# Fitting a minibinder to an ACT domain

The surface this binder covers is the edge of a β-sheet, with its neighbouring loops and a short helical stretch, on an ACT domain-containing protein from Caproicibacter. The binder is a miniprotein of 92 residues.

Target sequence: MKLELIKGGFTVCKIQNIKDAFLSGDFVSVTVTRDEISLVCPTGNVPEHCVSREDGWACVKVLGPLNFSLIGILARISGILAKNEISIFAVSTFDTDYILMKDEKLNQAVAALRENGYEFSE

Starting binder: GAAAFVFAAFDDDTVQITVTNPNANSEEVQEAIFKILDAAVKYIEKVREIRAKKGDKSEKERQKELEKLQAEFQEEMKKLFAKLRAAARRNQ

This is the structural model for those sequences.
């Protein structure tokens, strides 16, 4: 199973106006709920007047083939990282998962995933 | 090459839009995405308004309003995603 480390750092932020979101880059996720508008985006694209922000996230994309249970794949990866005390945030799409973790844990996460048979593409 | 990909998931109270575009977004694609997000915000606001008026209408009447609203939203989303897919093809 191959993984891809998406270039650059990511930020999770809360915004007040949907039109403030800049929808550019390798990965952007906008979540609209009754309580908030949450944006996950490259750090350079964070709106100037966001309500709050948390920088320092790295993003790992699960690469194919994904022609069966995506839930099983995420569960295995999150289990490996949990054993190494690495917290994650995941965003699922129809085709795959994007897994975010703190920058300072990235090298440890990559090592743990490689030990469990995952390869990283460049 | 790589095409822009937009995925949406939603339930009663949540809409999530994920965008991947490794080579930059065109203004046409961005505008199409913002129309989808604007529709989602308006849908969630209307759901909240209907639920907040519990004492004004019967539970059965409120449920009919929510079902109508959801059906209209689903039809609007189908149209907006068709426009987004067309815009993505023209720009990638």
């Amino acid at each position: 199973m191959k993984l891809e480390l998406i270039k650059g750092g990511f930020t999770v932020c809360k915004i007040q106006n949907i039109k403030d979101a800049f929808l550019s880059g390798d990965f952007v996720s906008v979540t609209v709920t009754r309580d908030e508008i949450s944006l996950v985006c490259p750090t350079g694209n964070v709106p100037e007047h966001c309500v709050s922000r948390e920088d320092g996230w790295a993003c790992v994309k699960v690469l194919g083939p994904l022609n069966f249970s995506l839930i099983g794949i995420l569960a295995r990866i999150s289990g490996i990282l949990a054993k190494n005390e690495i917290s994650i945030f995941a965003v699922s799409t129809f085709d795959t998962d994007y897994i975010l973790m703190k920058d300072e844990k990235l090298n440890q996460a990559v090592a743990a995933l490689r030990e469990n048979g995952y390869e990283f593409s460049e | 090459g790589a095409a822009a990909f937009v995925f949406a998931a939603f339930d009663d109270d949540t809409v999530q839009i994920t965008v991947t575009n490794p080579n930059a977004n065109s203004e046409e694609v961005q505008e199409a995405i913002f129309k989808i997000l604007d529709a989602a915000v308006k849908y969630i606001e209307k759901v909240r308004e209907i639920r907040a008026k519990k004492g004004d209408k019967s539970e059965k009447e409120r449920q009919k309003e929510l079902e109508k609203l959801q059906a209209e939203f689903q039809e609007e989303m189908k149209k907006l995603f068709a426009k987004l897919r067309a815009a993505a093809r023209r720009n990638q």

At the outset, the binder's second strand pairs with target Val28, Val30 and Val32 through backbone hydrogen bonds. Its first helix lies against target Ile18, Leu23 and nearby residues, and its first strand reaches target Thr93 and Phe94.

All structures and binding effects described here are computed, not measured. Each variant is built on and compared with the reference, the best design up to that point. Replacements are always in the binder.

## F7D and V19I

What do an acid in the first strand and a larger side chain in the second do? They are expected to enhance affinity greatly, and become part of the reference. Ile19 keeps valine's backbone bond to target Val28 and adds packing against Val28 and Leu23, plausibly through its extra carbon. Asp7 retains phenylalanine's contact with target Thr93 but leaves Phe94. Neither replacement can be credited alone.

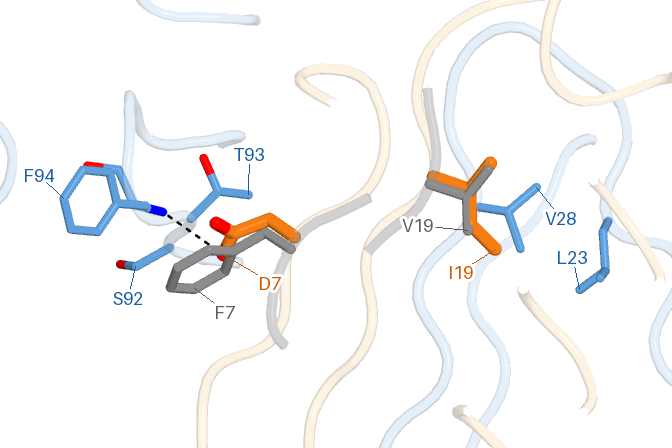
V19I and F7D near target Leu23, Val28, Thr93 and Phe94, with old side chains gray, new ones orange and target residues blue. Here and below, any dashes link polar atoms that lie close in one sampled model; the description keeps to bonds found in a majority of the models.

## Q16P and A40D

How do proline in the second strand and aspartate in the helix fare? The variant ranks far worse, with no reliable binding geometry. Gln16 had hydrogen-bonded to target Thr31, and Ala40 had grazed Val32. Proline may distort the strand, while aspartate would bring charge to a nonpolar spot.

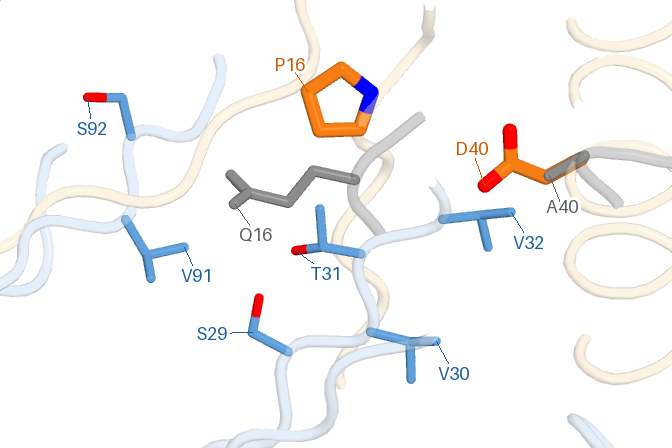
Q16P and A40D, overlaid on the earlier pose, near target Thr31 and Val32.

## D7E, F34L, A40E and R48K

What follows from one strand replacement and three in the helix? Predicted affinity drops sharply. Glu7 trades target Thr93 for Phe94 and sits near the like-charged Asp95. Leu34 gives up target Lys19 for Ile18, Glu40 presses against nonpolar Val32, and Lys48 keeps arginine's contacts with Arg34. Poorly placed charges may contribute.

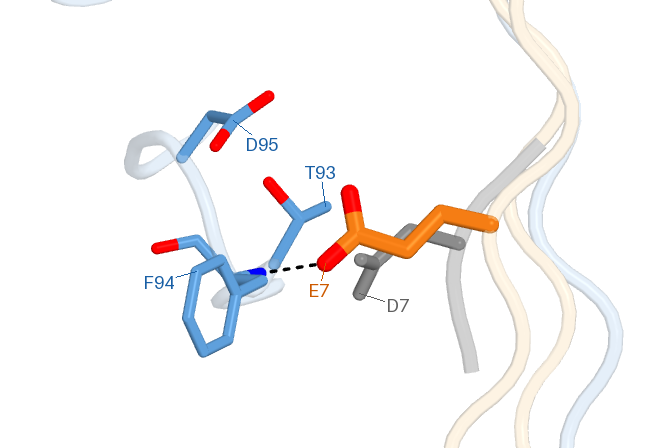
D7E beside target Thr93, Phe94 and Asp95.

## A4V and V15T

Do two small side-chain swaps matter? The variant comes out far behind in the prediction, and its placement is uncertain. Ala4, in a loop, had no steady contact, whereas Val15 paired with target Val32. Threonine resembles valine in shape, but its hydroxyl may suit that nonpolar neighbour poorly.

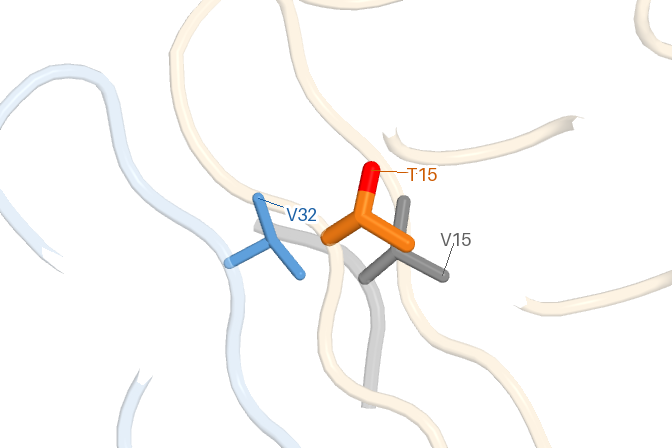
V15T beside target Val32.

## I17M, L37F and V41Y

What about methionine in the second strand and two aromatics in the helix? This variant ranks far worse and yields no trustworthy pose. The original residues met target Ile18, Leu23, Val30 and Val32. Changing all three may overcrowd the space between binder strand, binder helix and target.

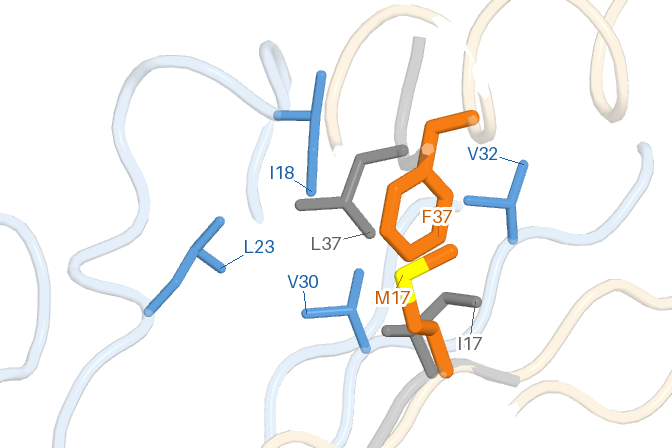
L37F and I17M near target Ile18, Leu23, Val30 and Val32.

## Q16H and T18V

How does the second strand respond to histidine and valine? The pair is expected to reduce affinity. His16 preserves glutamine's hydrogen bond to target Thr31, and Val18 adds Tyr98 to threonine's contacts with Phe27 and Thr93. These contacts do not explain the decline.

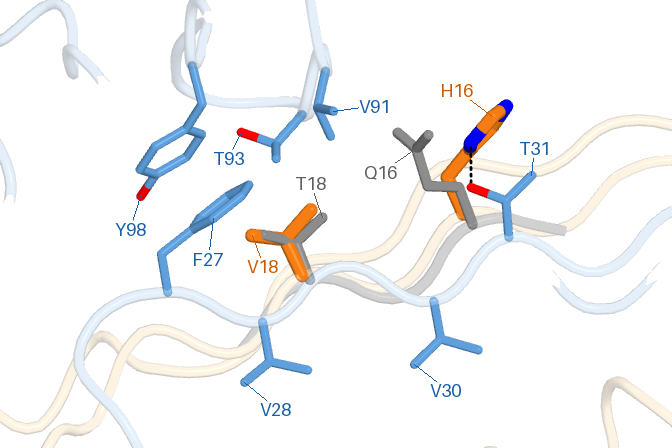
T18V and Q16H near target Phe27, Thr31, Thr93 and Tyr98.

## D13N and Q16N

What happens with asparagine at both positions? The variant ranks worse. In the loop, Asn13 exchanges aspartate's salt bridge to target Arg34 for a hydrogen bond. Asn16 keeps the bond to target Thr31 and adds others to Ser29 and the Val30 backbone. The lost charge pairing may outweigh these gains.

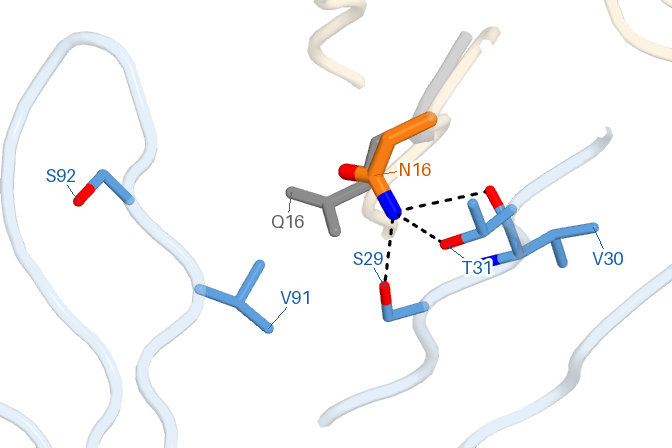
Q16N near target Ser29, Val30 and Thr31.

## Q16N, T18V, P22L and N23T

And if two strand replacements accompany two in the following loop? The variant comes out far ahead in the prediction and becomes the reference. Asn16 holds target Thr31 while reaching Val91 and the Ser92 backbone, and Val18 adds Ser29 and Tyr98. Where proline only brushed the target, Leu22 meets Leu23 and Ser24 and forms a backbone bond with Gly25. Thr23 makes no steady contact.

Binder Asp7 also gains hydrogen bonds to target Thr93 and the Asp95 backbone. Since Q16N and T18V each appeared in a lower-ranked variant, the loop changes or the combination probably matter.

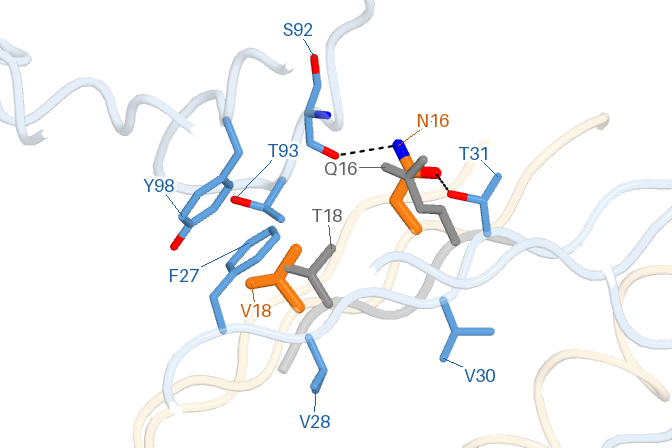
T18V and Q16N near target Phe27, Thr31, Ser92 and Tyr98.

## A4P, I19P and Q30I

Where do two prolines and a helix isoleucine lead? They are expected to reduce affinity greatly. Pro19 touches target Leu23 but loses isoleucine's packing and backbone bond with Val28. Proline has no amide hydrogen to donate, making it the likely cause, especially as Pro4 and Ile30 remain peripheral.

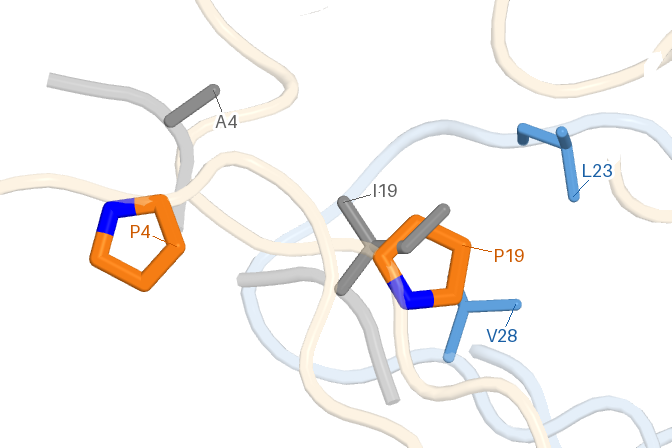
I19P and A4P, with target Leu23 and Val28.

## I17W, Q30D and L37Y

What comes of two aromatics and an aspartate? The variant ranks far worse. Trp17 keeps the backbone bond to target Val30 and adds packing on Val30 and Val32. Tyr37 leaves target Val30 for Val32 and Ile37, and Asp30 loses a faint contact with Leu23. Binder Asn16 and Ile19 also lose contacts, suggesting that the added bulk shifts the strand.

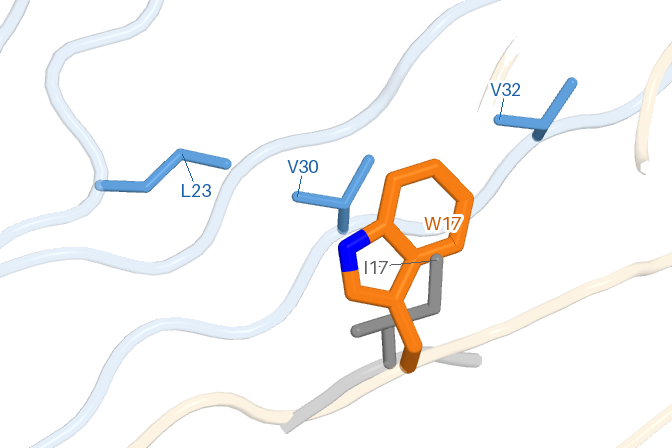
I17W near target Leu23, Val30 and Val32.

## D7S and A9L

How do serine and leucine fare in the first strand? The variant falls behind in the prediction. Leu9 extends alanine's contact with target Thr93 to Ser92 and Phe94. However, Ser7 lacks aspartate's hydrogen bonds, and binder Ala8 loses its backbone bond to target Phe94. The extra packing apparently does not compensate.

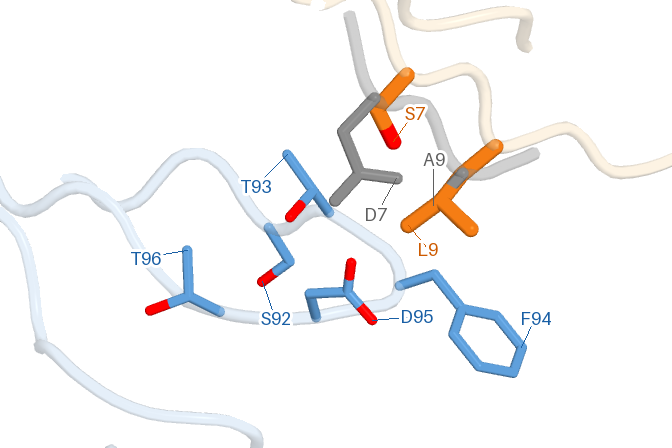
D7S and A9L near target Ser92, Thr93, Phe94 and Asp95.

## I19K and L22Y

What do lysine and tyrosine do where the second strand meets its loop? The variant ranks far worse, and the model cannot place it confidently. Ile19 had packed against target Val28, and Leu22 against Leu23 and Ser24. A charge or a broad ring may fit these nonpolar neighbours badly.

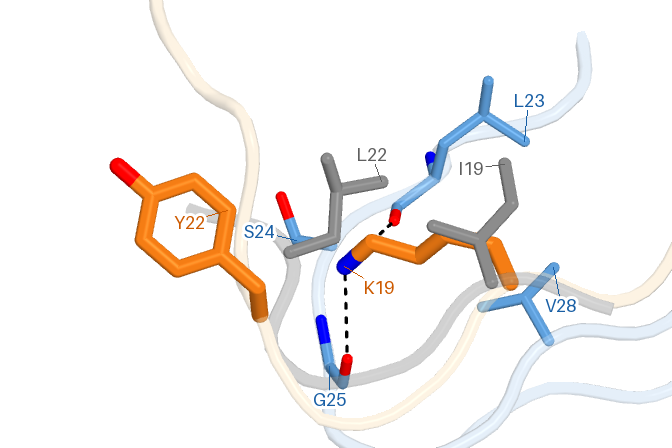
I19K and L22Y near target Leu23, Ser24 and Val28.

## F5W, A24L and L37A

What if two loop residues grow while a helix residue shrinks? Expected affinity falls steeply. Neither Trp5 nor Leu24 holds a steady contact. Ala37 still touches target Ile18 but no longer reaches Val30, probably leaving a gap that leucine filled.

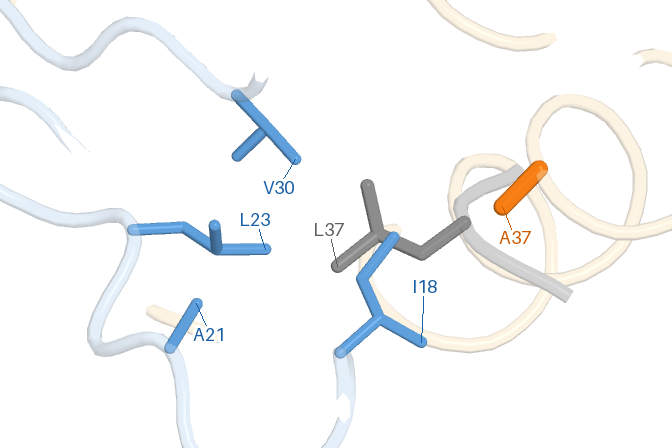
L37A near target Ile18, Leu23 and Val30.

## A9Y, V15L, L37Y and R51Q

What is the effect of these four strand and helix replacements? The predicted ranking is about level, and the reference stays. Leu15 adds packing to its backbone bond with target Val32, and Tyr37 again leaves Val30 for Val32 and Ile37. Gln51 removes a positive charge near target Arg34, while Tyr9 loses Thr93. Gains and losses may cancel, but position 37 evidently can accommodate a ring in some settings.

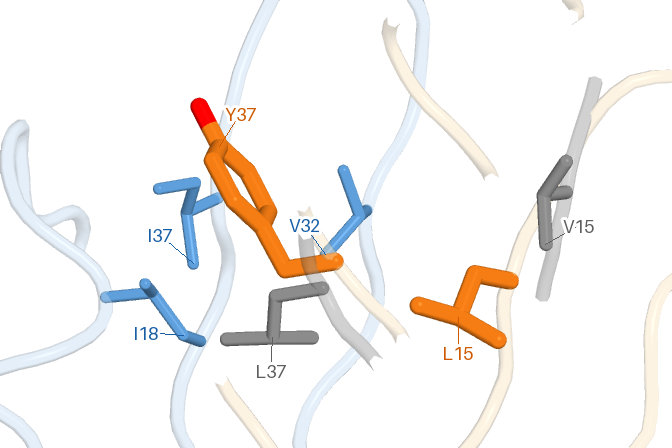
L37Y and V15L near target Ile18, Val32 and Ile37, with the old binder overlaid on the new pose.

## I17V, Q30I and R48T

How does a smaller strand residue combine with two helix replacements? The variant ranks better and becomes the reference. Val17 keeps the backbone bond to target Val30, Ile30 has no steady contact, and Thr48 barely reaches Arg34, which arginine had packed against. Binder Phe34 and Leu37 regain contact with target Leu23. Less bulk may let the helix settle, and removing a positive charge near Arg34 could help.

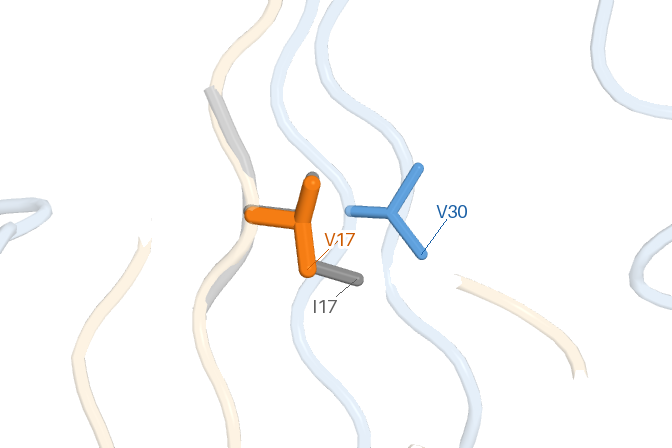
I17V beside target Val30.

## A8I, N16Y and L37Q

What results from two bulkier strand residues and a polar helix residue? The variant comes out far behind, without a dependable predicted pose. Ala8 had bonded to target Phe94, and Asn16 to Thr31 and Ser92, where larger groups may not fit. Gln37 would put an amide among target Ile18, Leu23 and Val30, all nonpolar.

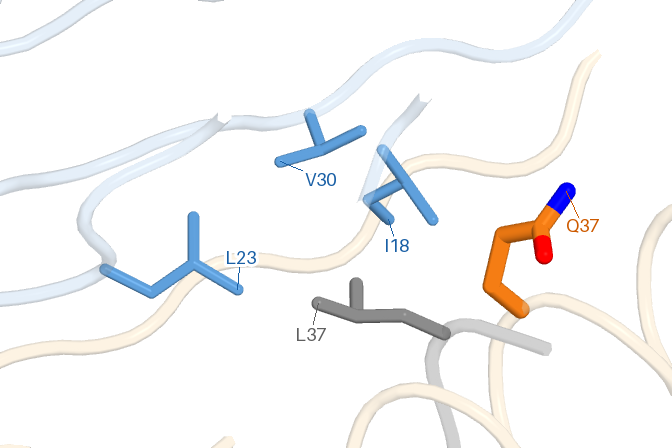
L37Q near target Ile18, Leu23 and Val30.

## A9P, D13S, I19V and L37F

How does this mixed set compare? It is expected to reduce affinity substantially. Phe37 keeps leucine's partners and Ser13 stays marginal, but Val19 loses side-chain packing on target Val28. Pro9 loses target Thr93, and neighbouring Ala8 its bond to Phe94. Weakened contacts along both binder strands are a plausible explanation.

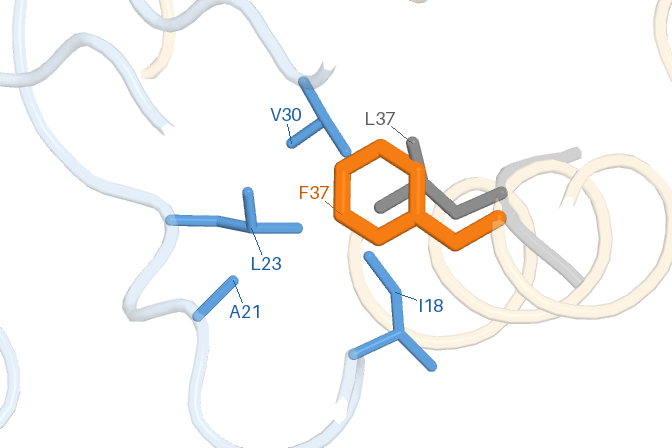
L37F near target Ile18, Leu23 and Val30.

## D13L, V17W and F34M

What do three hydrophobic replacements bring? The variant ranks far worse, with its binding position unresolved. Asp13 had only skimmed the target, Phe34 had packed against target Lys19 and Leu23, and Val17 had paired with Val30. Both variants with Trp17 fare poorly, consistent with limited room there, though neither isolates it.

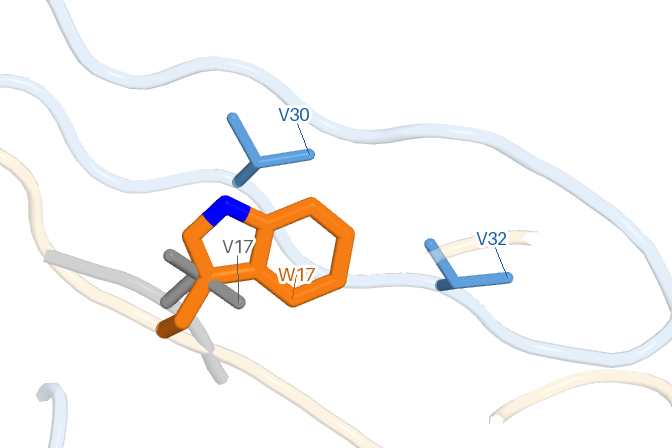
V17W near target Val30 and Val32.

## D38E and K53R

Do two charge-preserving helix replacements make a difference? Predicted affinity is essentially unchanged, so neither is kept. The longer Glu38 forms a salt bridge with target Lys19 that aspartate lacked, while position 53 still has no steady contact. Water may compete with this bridge, limiting its value.

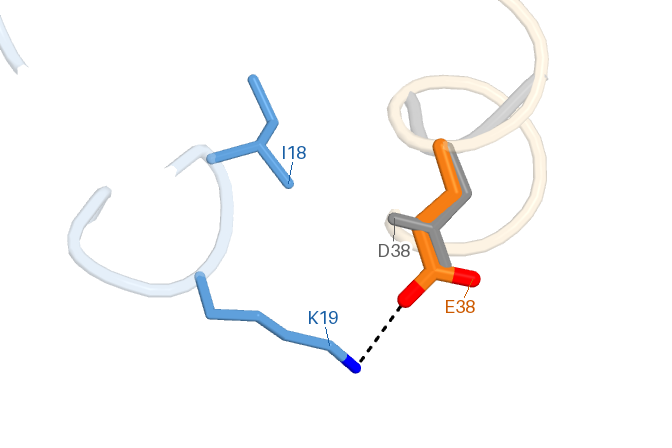
D38E near target Ile18 and Lys19.

## What this target wants from a binder

The best design carries F7D, Q16N, I17V, T18V, V19I, P22L, N23T, Q30I and R48T. It ranks far better than the start, with a confidently predicted interface.

Final binder: GAAAFVDAAFDDDTVNVVITNLTANSEEVIEAIFKILDAAVKYIEKVTEIRAKKGDKSEKERQKELEKLQAEFQEEMKKLFAKLRAAARRNQ

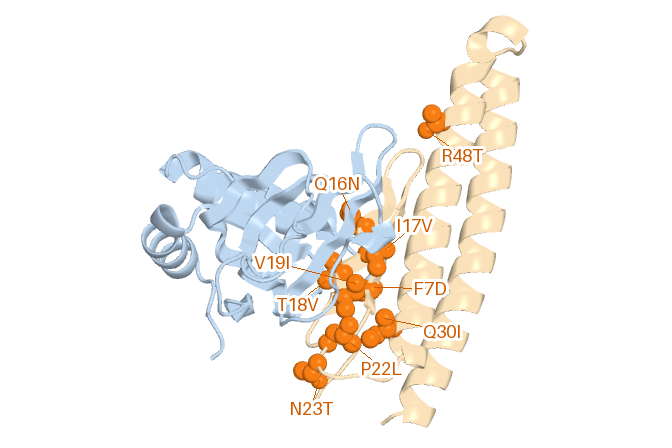
The final complex, with the target pale blue, the binder pale orange and side chains that differ from the start as orange spheres.

The predictions favor unbroken backbone pairing between binder positions 15, 17 and 19 and target Val32, Val30 and Val28, extended by binder positions 21 and 22 at target Gly25. The preferred side chains are aliphatic: valine at 15, 17 and 18, isoleucine at 19 and leucine at 22.

Short polar groups suit the other side of the interface, with binder Asn16 bonding to target Thr31 and Ser92, and Asp7 to Thr93 and the Asp95 backbone. Small residues at 8 and 9 accompany the backbone bond to target Phe94. In the binder's helix, Ile33, Phe34, Leu37, Val41 and Ile44 provide nonpolar cover for target Ile18, Leu23, Val30 and Val32.

The predictions disfavor proline in the strands, tryptophan at 17, charge at 19 or 40, and a tiny or polar residue at 37. Because every variant combines replacements, these preferences remain inferences, and extra contacts alone do not guarantee a better ranking.